# Changing a minibinder against a viral head decoration protein

Our target was the head stabilization/decoration protein from Plateaulakevirus.

Target sequence: MNRLESVSQFYSDLVLGVVEASDIGYSVEEVSVTWAASMAAGALLKADGTWAAIADAANVASVLIDARVTREAQDFVVGTQYKLVVAKRALTLNKNLLKFSDGAINAAGVTALEAKGIKVTDKVVG

Starting binder sequence: SSSSERERRKRLKIIALNGIIIRLLMKKAAKAKKEGDEEEYERILKDIISHMIDMIEEMEELLLQ

Here is the predicted structure of the unmutated complex.
Amino acid sequence: MNRLESVSQFYSDLVLGVVEASDIGYSVEEVSVTWAASMAAGALLKADGTWAAIADAANVASVLIDARVTREAQDFVVGTQYKLVVAKRALTLNKNLLKFSDGAINAAGVTALEAKGIKVTDKVVG
Amino acid sequence: SSSSERERRKRLKIIALNGIIIRLLMKKAAKAKKEGDEEEYERILKDIISHMIDMIEEMEELLLQ
Repeated sequence: MNRLESVSQFYSDLVLGVVEASDIGYSVEEVSVTWAASMAAGALLKADGTWAAIADAANVASVLIDARVTREAQDFVVGTQYKLVVAKRALTLNKNLLKFSDGAINAAGVTALEAKGIKVTDKVVG
Repeated sequence: SSSSERERRKRLKIIALNGIIIRLLMKKAAKAKKEGDEEEYERILKDIISHMIDMIEEMEELLLQ
């Protein structure tokens, strides 16, 4: 599998369901994200656009879903802010791809996302 | 569902997601233009184009199935 196929496969695996919303900006939003080492699509973000640690689980506000971070990962500089698209509501995401800066998503992180109307499933991807 | 049908549904979901993102960005571009913020307008147009390319590539893959 070449790099383009890998990027496309990863992105389609992260977002498992889309609800067509009537209001523009309901499901997704563009936010300033502070880039961090090893950050990727699926990163759990705090309201200030920084990557949440496990200790911050209650403060998760959104999930990084912008495909550009996967396609262009080498172009992002740690500590620099980028305007990127995040999931806020009304999407279904693959739990296995959701990450804190220091580990995989936990029950508190799932609770925080579901309270915002983001469904999280641990569906096995083959 | 077959593996091929699962892939088709995944592609349609990505097309829909890109559509939602493009609509958001078009609203932001209209605001930037109204405010005379040319740098922001150009940034957003480049982002729109990137998402459109992703959407077109997914549509082309559907035509090959």

Every structure and binding outcome here came from a prediction model, and none was measured.

Step 1. We began with L17W and R23F, whose likely effect, as modelled, was much weaker binding than in the starting design, our first template. In the binder's first helix, L17 had rested against the target's Y11, V15 and I65, while R23 only grazed its A21 and I24. The variant could not be placed reliably, so its contacts were unknown. Tryptophan may have been too bulky for that hydrophobic patch. We kept the template.

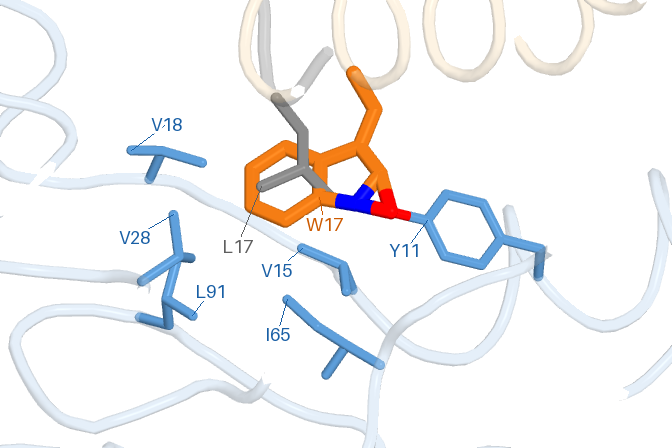
L17W is shown near target Y11, V15 and I65, with the old side chain gray, the new one orange and the target's residues blue. Each close-up shows one of several predicted models, with close polar atoms joined by dashes; the description keeps to bonds found in a majority of the models.

Step 2. Here L17F with R23G lowered predicted binding sharply, again with no dependable binding arrangement. Both aromatic replacements for L17 had now fared badly, suggesting a site better shaped for leucine. But glycine can also destabilize a helix, so we could not separate the two changes, and we kept neither.

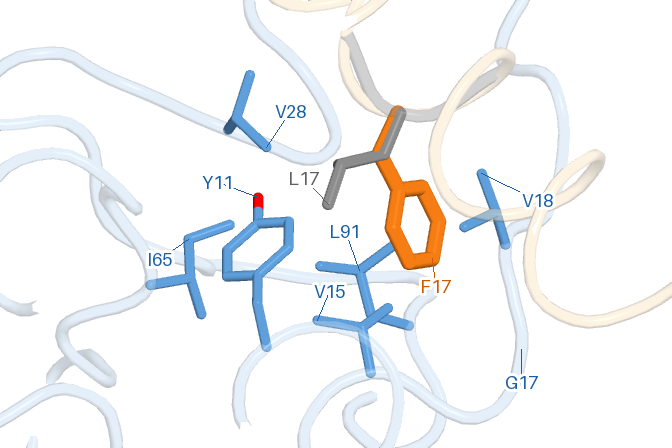
L17F is shown near target Y11, V15, I65 and L91, with the variant laid onto the earlier design's pose.

Step 3. Basically, E40K and D47E, both in the second helix, pushed predicted binding far downward. The two original acids had sat near the target's E30, a potential source of repulsion, but D47 had also formed a salt bridge with target R68. Glutamate keeps the charge and adds length, which might have upset that pairing. The modelled complex was too uncertain to tell, and the template stood.

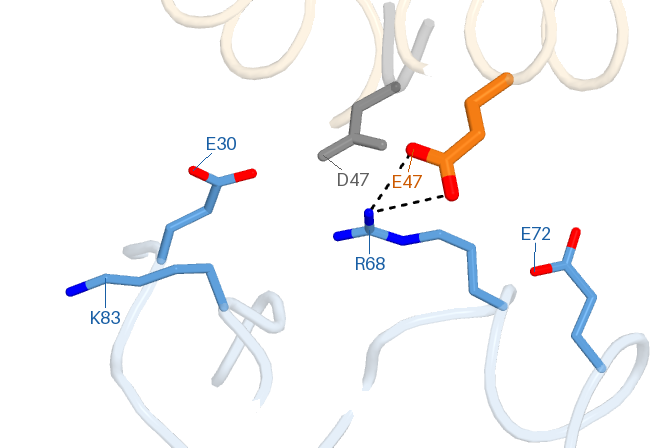
D47E is shown with target E30, R68, E72 and K83.

Step 4. The variant with K13N, L24Y and R43V, assessed against the target, showed a loss in predicted affinity and was set aside. K13 had hydrogen-bonded to the backbone of target L16, L24 had lain against target I24, V28 and E29, and R43 had made a salt bridge with target E30. No trustworthy placement emerged. Still, valine cannot form that bridge, and the shorter asparagine may not have reached the backbone.

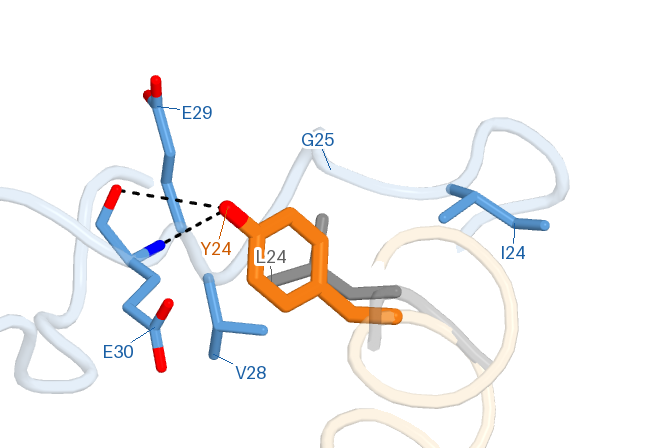
L24Y is shown with target I24, V28 and E29.

Step 5. The L24F and E40L variant was predicted to be a far weaker binder than the template, which we retained. E40L removed a negative charge near target E30, yet the binder found no clear position. Perhaps an aromatic ring fitted poorly where L24 had met target I24 and V28, although neither this step nor the previous one tested that alone.

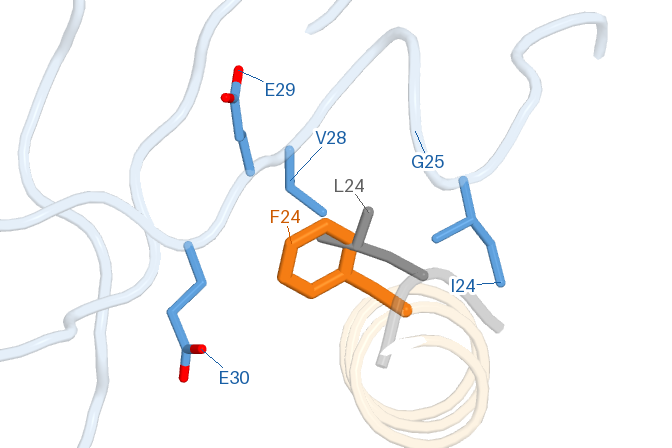
L24F is shown with target I24, V28, E29 and E30.

Step 6. When the binder was changed by L25Y and R43K, it was expected to bind far less strongly, so we dropped both. L25 had only brushed target E30, the salt-bridge partner of the binder's R43. Lysine preserves the positive charge but lacks arginine's reach and broad hydrogen-bonding group, while tyrosine needs more room than leucine. Without a reliable complex, either explanation remained possible.

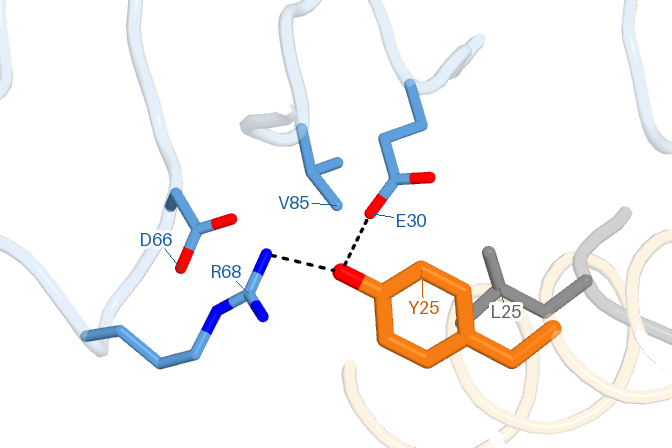
L25Y is shown with target E30, D66, R68 and V85.

Step 7. The likely effect of I21Y with R43Q was that modelled binding became much weaker. I21 had made a hydrophobic contact with target V85, where tyrosine may have been crowded. Glutamine, meanwhile, removed the charge that had paired with target E30. The new contacts could not be established, and the starting design remained our template.

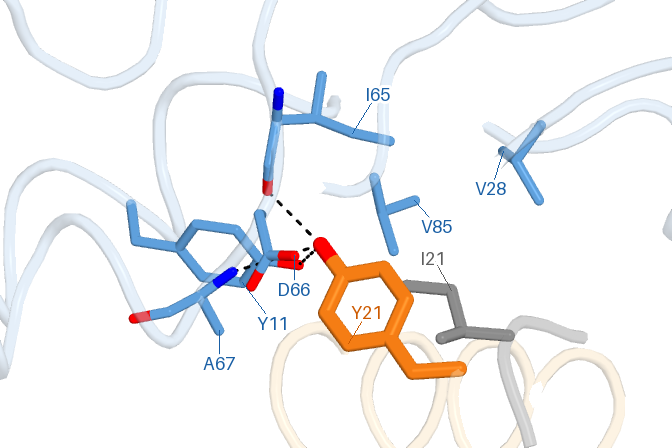
I21Y is shown with target V28, I65 and V85.

Step 8. Here R11H and K13R raised predicted binding greatly. In the first helix, K13 had touched target L16 and hydrogen-bonded to its backbone. R13 instead bonded to the backbone of target S12 and V15 and lay along L16 and G17. H11 just grazed target S8, where R11 had lacked a steady partner, and the binder's K10 lost its salt bridge with target D13. Arginine's ability to donate several hydrogen bonds offered a plausible explanation, though the changes were never separated. This variant became the template.

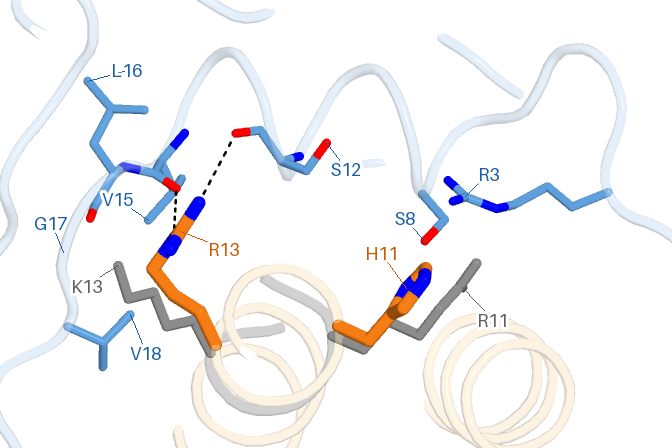
K13R and R11H are shown with target S8, S12, V15, L16 and G17.

Step 9. Basically, D54Q and E58H pushed predicted binding downward, and we did not adopt them. In the second helix, position 54 traded a salt bridge with target R71 for contact with A67 and a hydrogen bond to T70. H58 had no steady partner, whereas E58 had hydrogen-bonded to target S8. The binder's S50 also lost its bond to target R71. These losses apparently outweighed the gains, which included the return of K10's salt bridge and a contact between binder I20 and target V18.

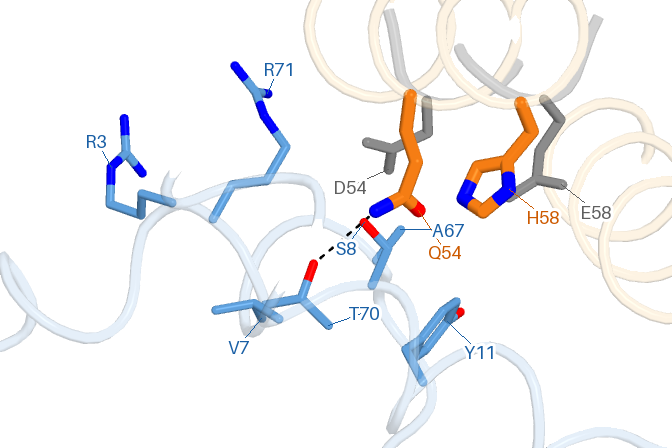
D54Q and E58H are shown with target S8, A67, T70 and R71.

Step 10. The variant with L24I and S50I gave a large loss in computed affinity and no credible placement, so the template stayed. S50 had touched target R68 and hydrogen-bonded to R71, a bond that isoleucine's side chain cannot make. At binder position 24, isoleucine kept the hydrophobic character but branched closer to the backbone, possibly spoiling the fit against target V28 and its neighbors.

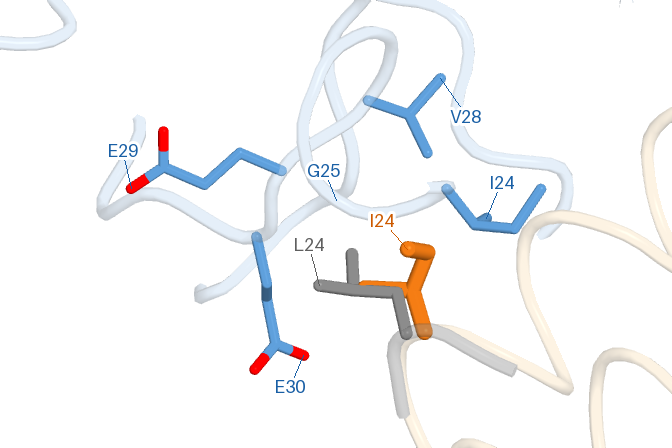
The binder's L24I is shown with target I24, V28 and E29.

Step 11. The H11G and S50E variant was a weaker predicted binder than the template and went no further. E50 formed a salt bridge with target R71, but it also came close to the negatively charged E72, which may have offset the benefit. G11 gave up a faint contact with target S8 and may have loosened the helix. Elsewhere, binder R6 lost contact with target G126, and E58 lost its hydrogen bond to target S8.

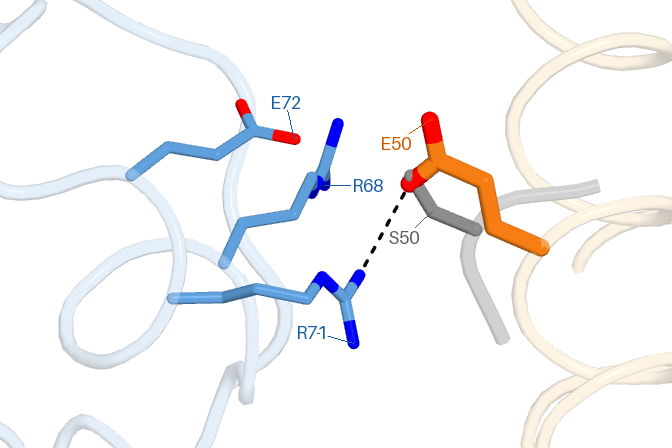
S50E is shown with target R68, R71 and E72.

Step 12. When the binder was changed by D47S and D54Q, it was expected to bind far more strongly. D47 had bridged to target R68 while sitting near the like-charged E30, whereas the small, neutral S47 merely skimmed target D66. Q54 exchanged the salt bridge with target R71 for contact with A67. Nearby, binder H51 settled against target A67 and hydrogen-bonded to its backbone, and L25 gained contact with target E30, although S50 lost its bond to R71. Relief of repulsion may have allowed a closer fit, but D47S was never tested alone. We carried both changes into the new template.

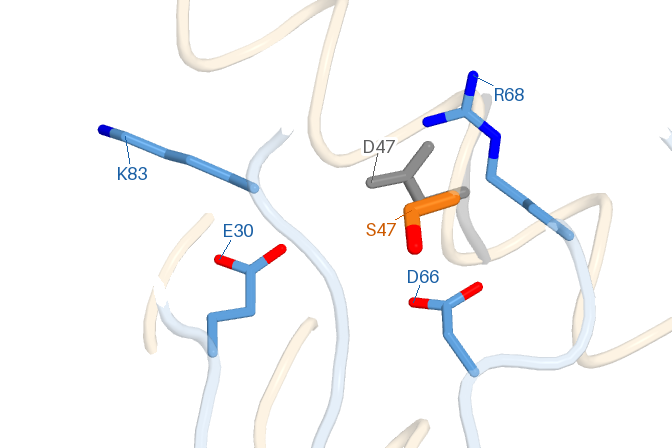
D47S is shown with target E30, D66, R68 and K83.

Step 13. The predicted effect of I14L, A16I and E58H was weaker binding, so we kept the template. I14 had touched target Y11 and S12, while L14 retained only S12. I16 leaned on target E20, which alanine had scarcely reached, and binder I20 lost contact with target V28. H58 again lacked the hydrogen bond to target S8, and gaining bonds from K10 to target D13 and H51 to target D66 did not compensate. The S8 bond had also vanished in steps 9 and 11, suggesting that it mattered.

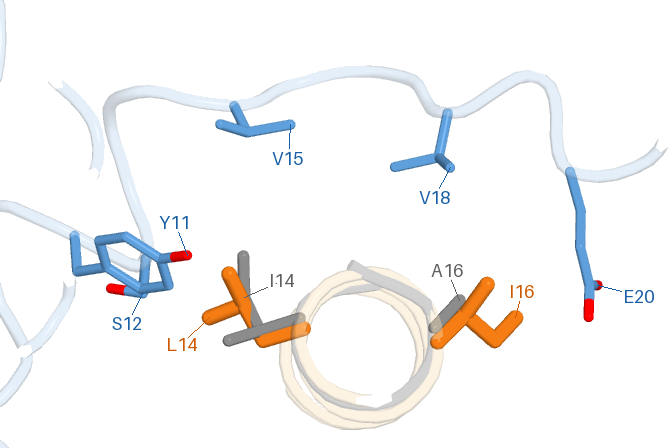
I14L and A16I are shown with target Y11, S12, V18 and E20.

Step 14. Here K27Q and E61N kept predicted binding about steady. Q27 rested on target I24 as lysine had, so that contact seemed not to need a charge. N61 replaced an acid near target E5 and hydrogen-bonded to target S8. That looked favorable, and the contacts did not explain the lack of a gain. The template was unchanged.

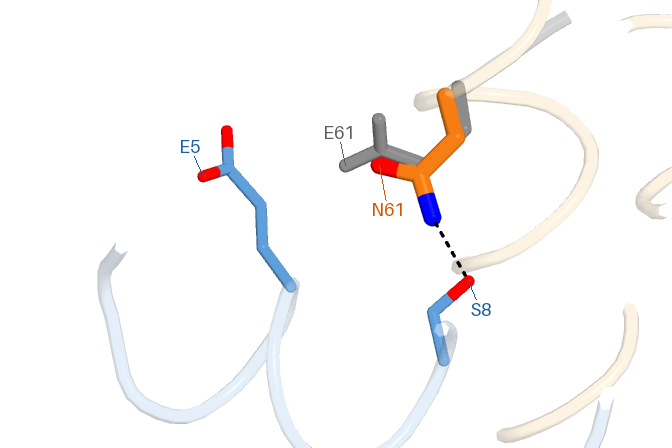
E61N is shown with target E5 and S8.

Step 15. Basically, E57D with E61M moved predicted binding almost nowhere, and the template stood. The shorter D57 preserved both the contact with target L4 and the salt bridge with R71. M61 removed the like charge near target E5 and lay against E5 and S8. Together with the previous step, this suggested that position 61, near the binder's end, had little influence.

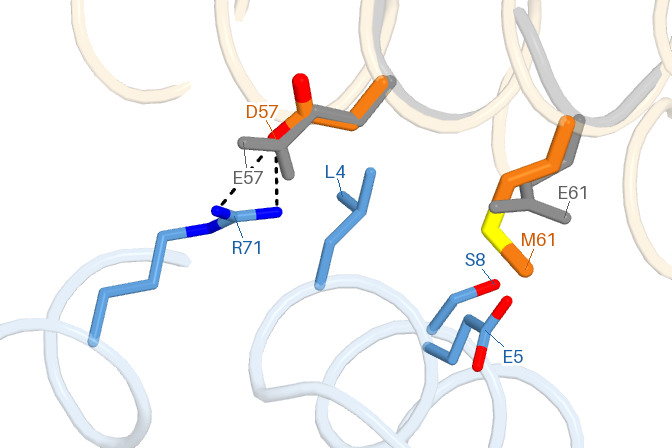
E61M and E57D are shown with target L4, E5, S8 and R71.

Step 16. The variant with I20E and E57D showed essentially no change in predicted affinity and was not carried forward. The binder's I20 had rested against target E20 and V28, which the new glutamate only brushed. Binder R23 gained a hydrogen bond to the backbone of target A21, perhaps making up for the looser packing. D57 again kept the contacts of E57.

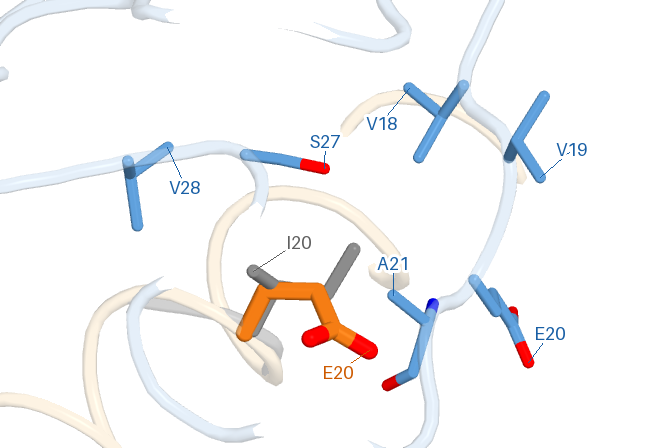
The binder's I20E is shown with target E20, A21 and V28.

Step 17. The I14L, S50T and E57D variant was a stronger predicted binder than the template and replaced it. This time L14 retained both target Y11 and S12. T50 kept serine's contact with target R68 and its hydrogen bond, now to E72, while also reaching A67. D57 held the salt bridge with target R71 but lost contact with L4. Threonine's extra methyl group may have added packing without sacrificing the hydroxyl, though the gain belonged to all three changes together.

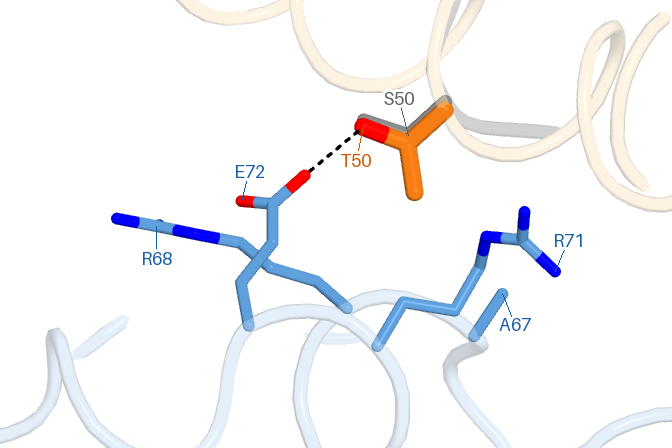
S50T is shown with target A67, R68, R71 and E72.

The design from step 17 was the best overall. It carried R11H, K13R, I14L, D47S, S50T, D54Q and E57D, had a confidently modelled interface, and was predicted to bind far better than the start.

Final binder sequence: SSSSERERRKHLRLIALNGIIIRLLMKKAAKAKKEGDEEEYERILKSIITHMIQMIDEMEELLLQ

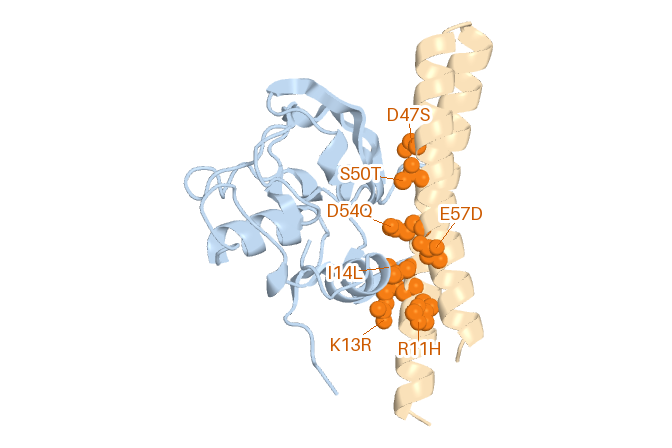
The whole final complex is shown with the target pale blue, the binder pale orange and the side chains that differ from the start as orange spheres.

So what did this target want? On the binder's first helix, the predictions favored aliphatic side chains: L14 against target Y11 and S12, L17 against V15 and L91, I21 against V28 and V85, and L24 against I24, V28 and E29. Around them, the favored design used R13 to bond to the target's backbone, and K28 and R43 to pair with target E29 and E30.

Along the second helix, the predictions favored a small neutral residue at 47, a hydroxyl-bearing one at 50, and H51 and Q54 against target A67. Either acid at 57 paired with target R71, and glutamate at 58 supplied the hydrogen bond to target S8. Binder positions 20, 27 and 61 appeared more forgiving.

The predictions disfavored variants with aromatic rings at 17, 21, 24 or 25, replacements for R43, histidine at 58, or isoleucine or glutamate at 50, although each came with other changes. They also did not simply reward salt bridges: both large gains gave some up while making new hydrogen bonds to the target's backbone.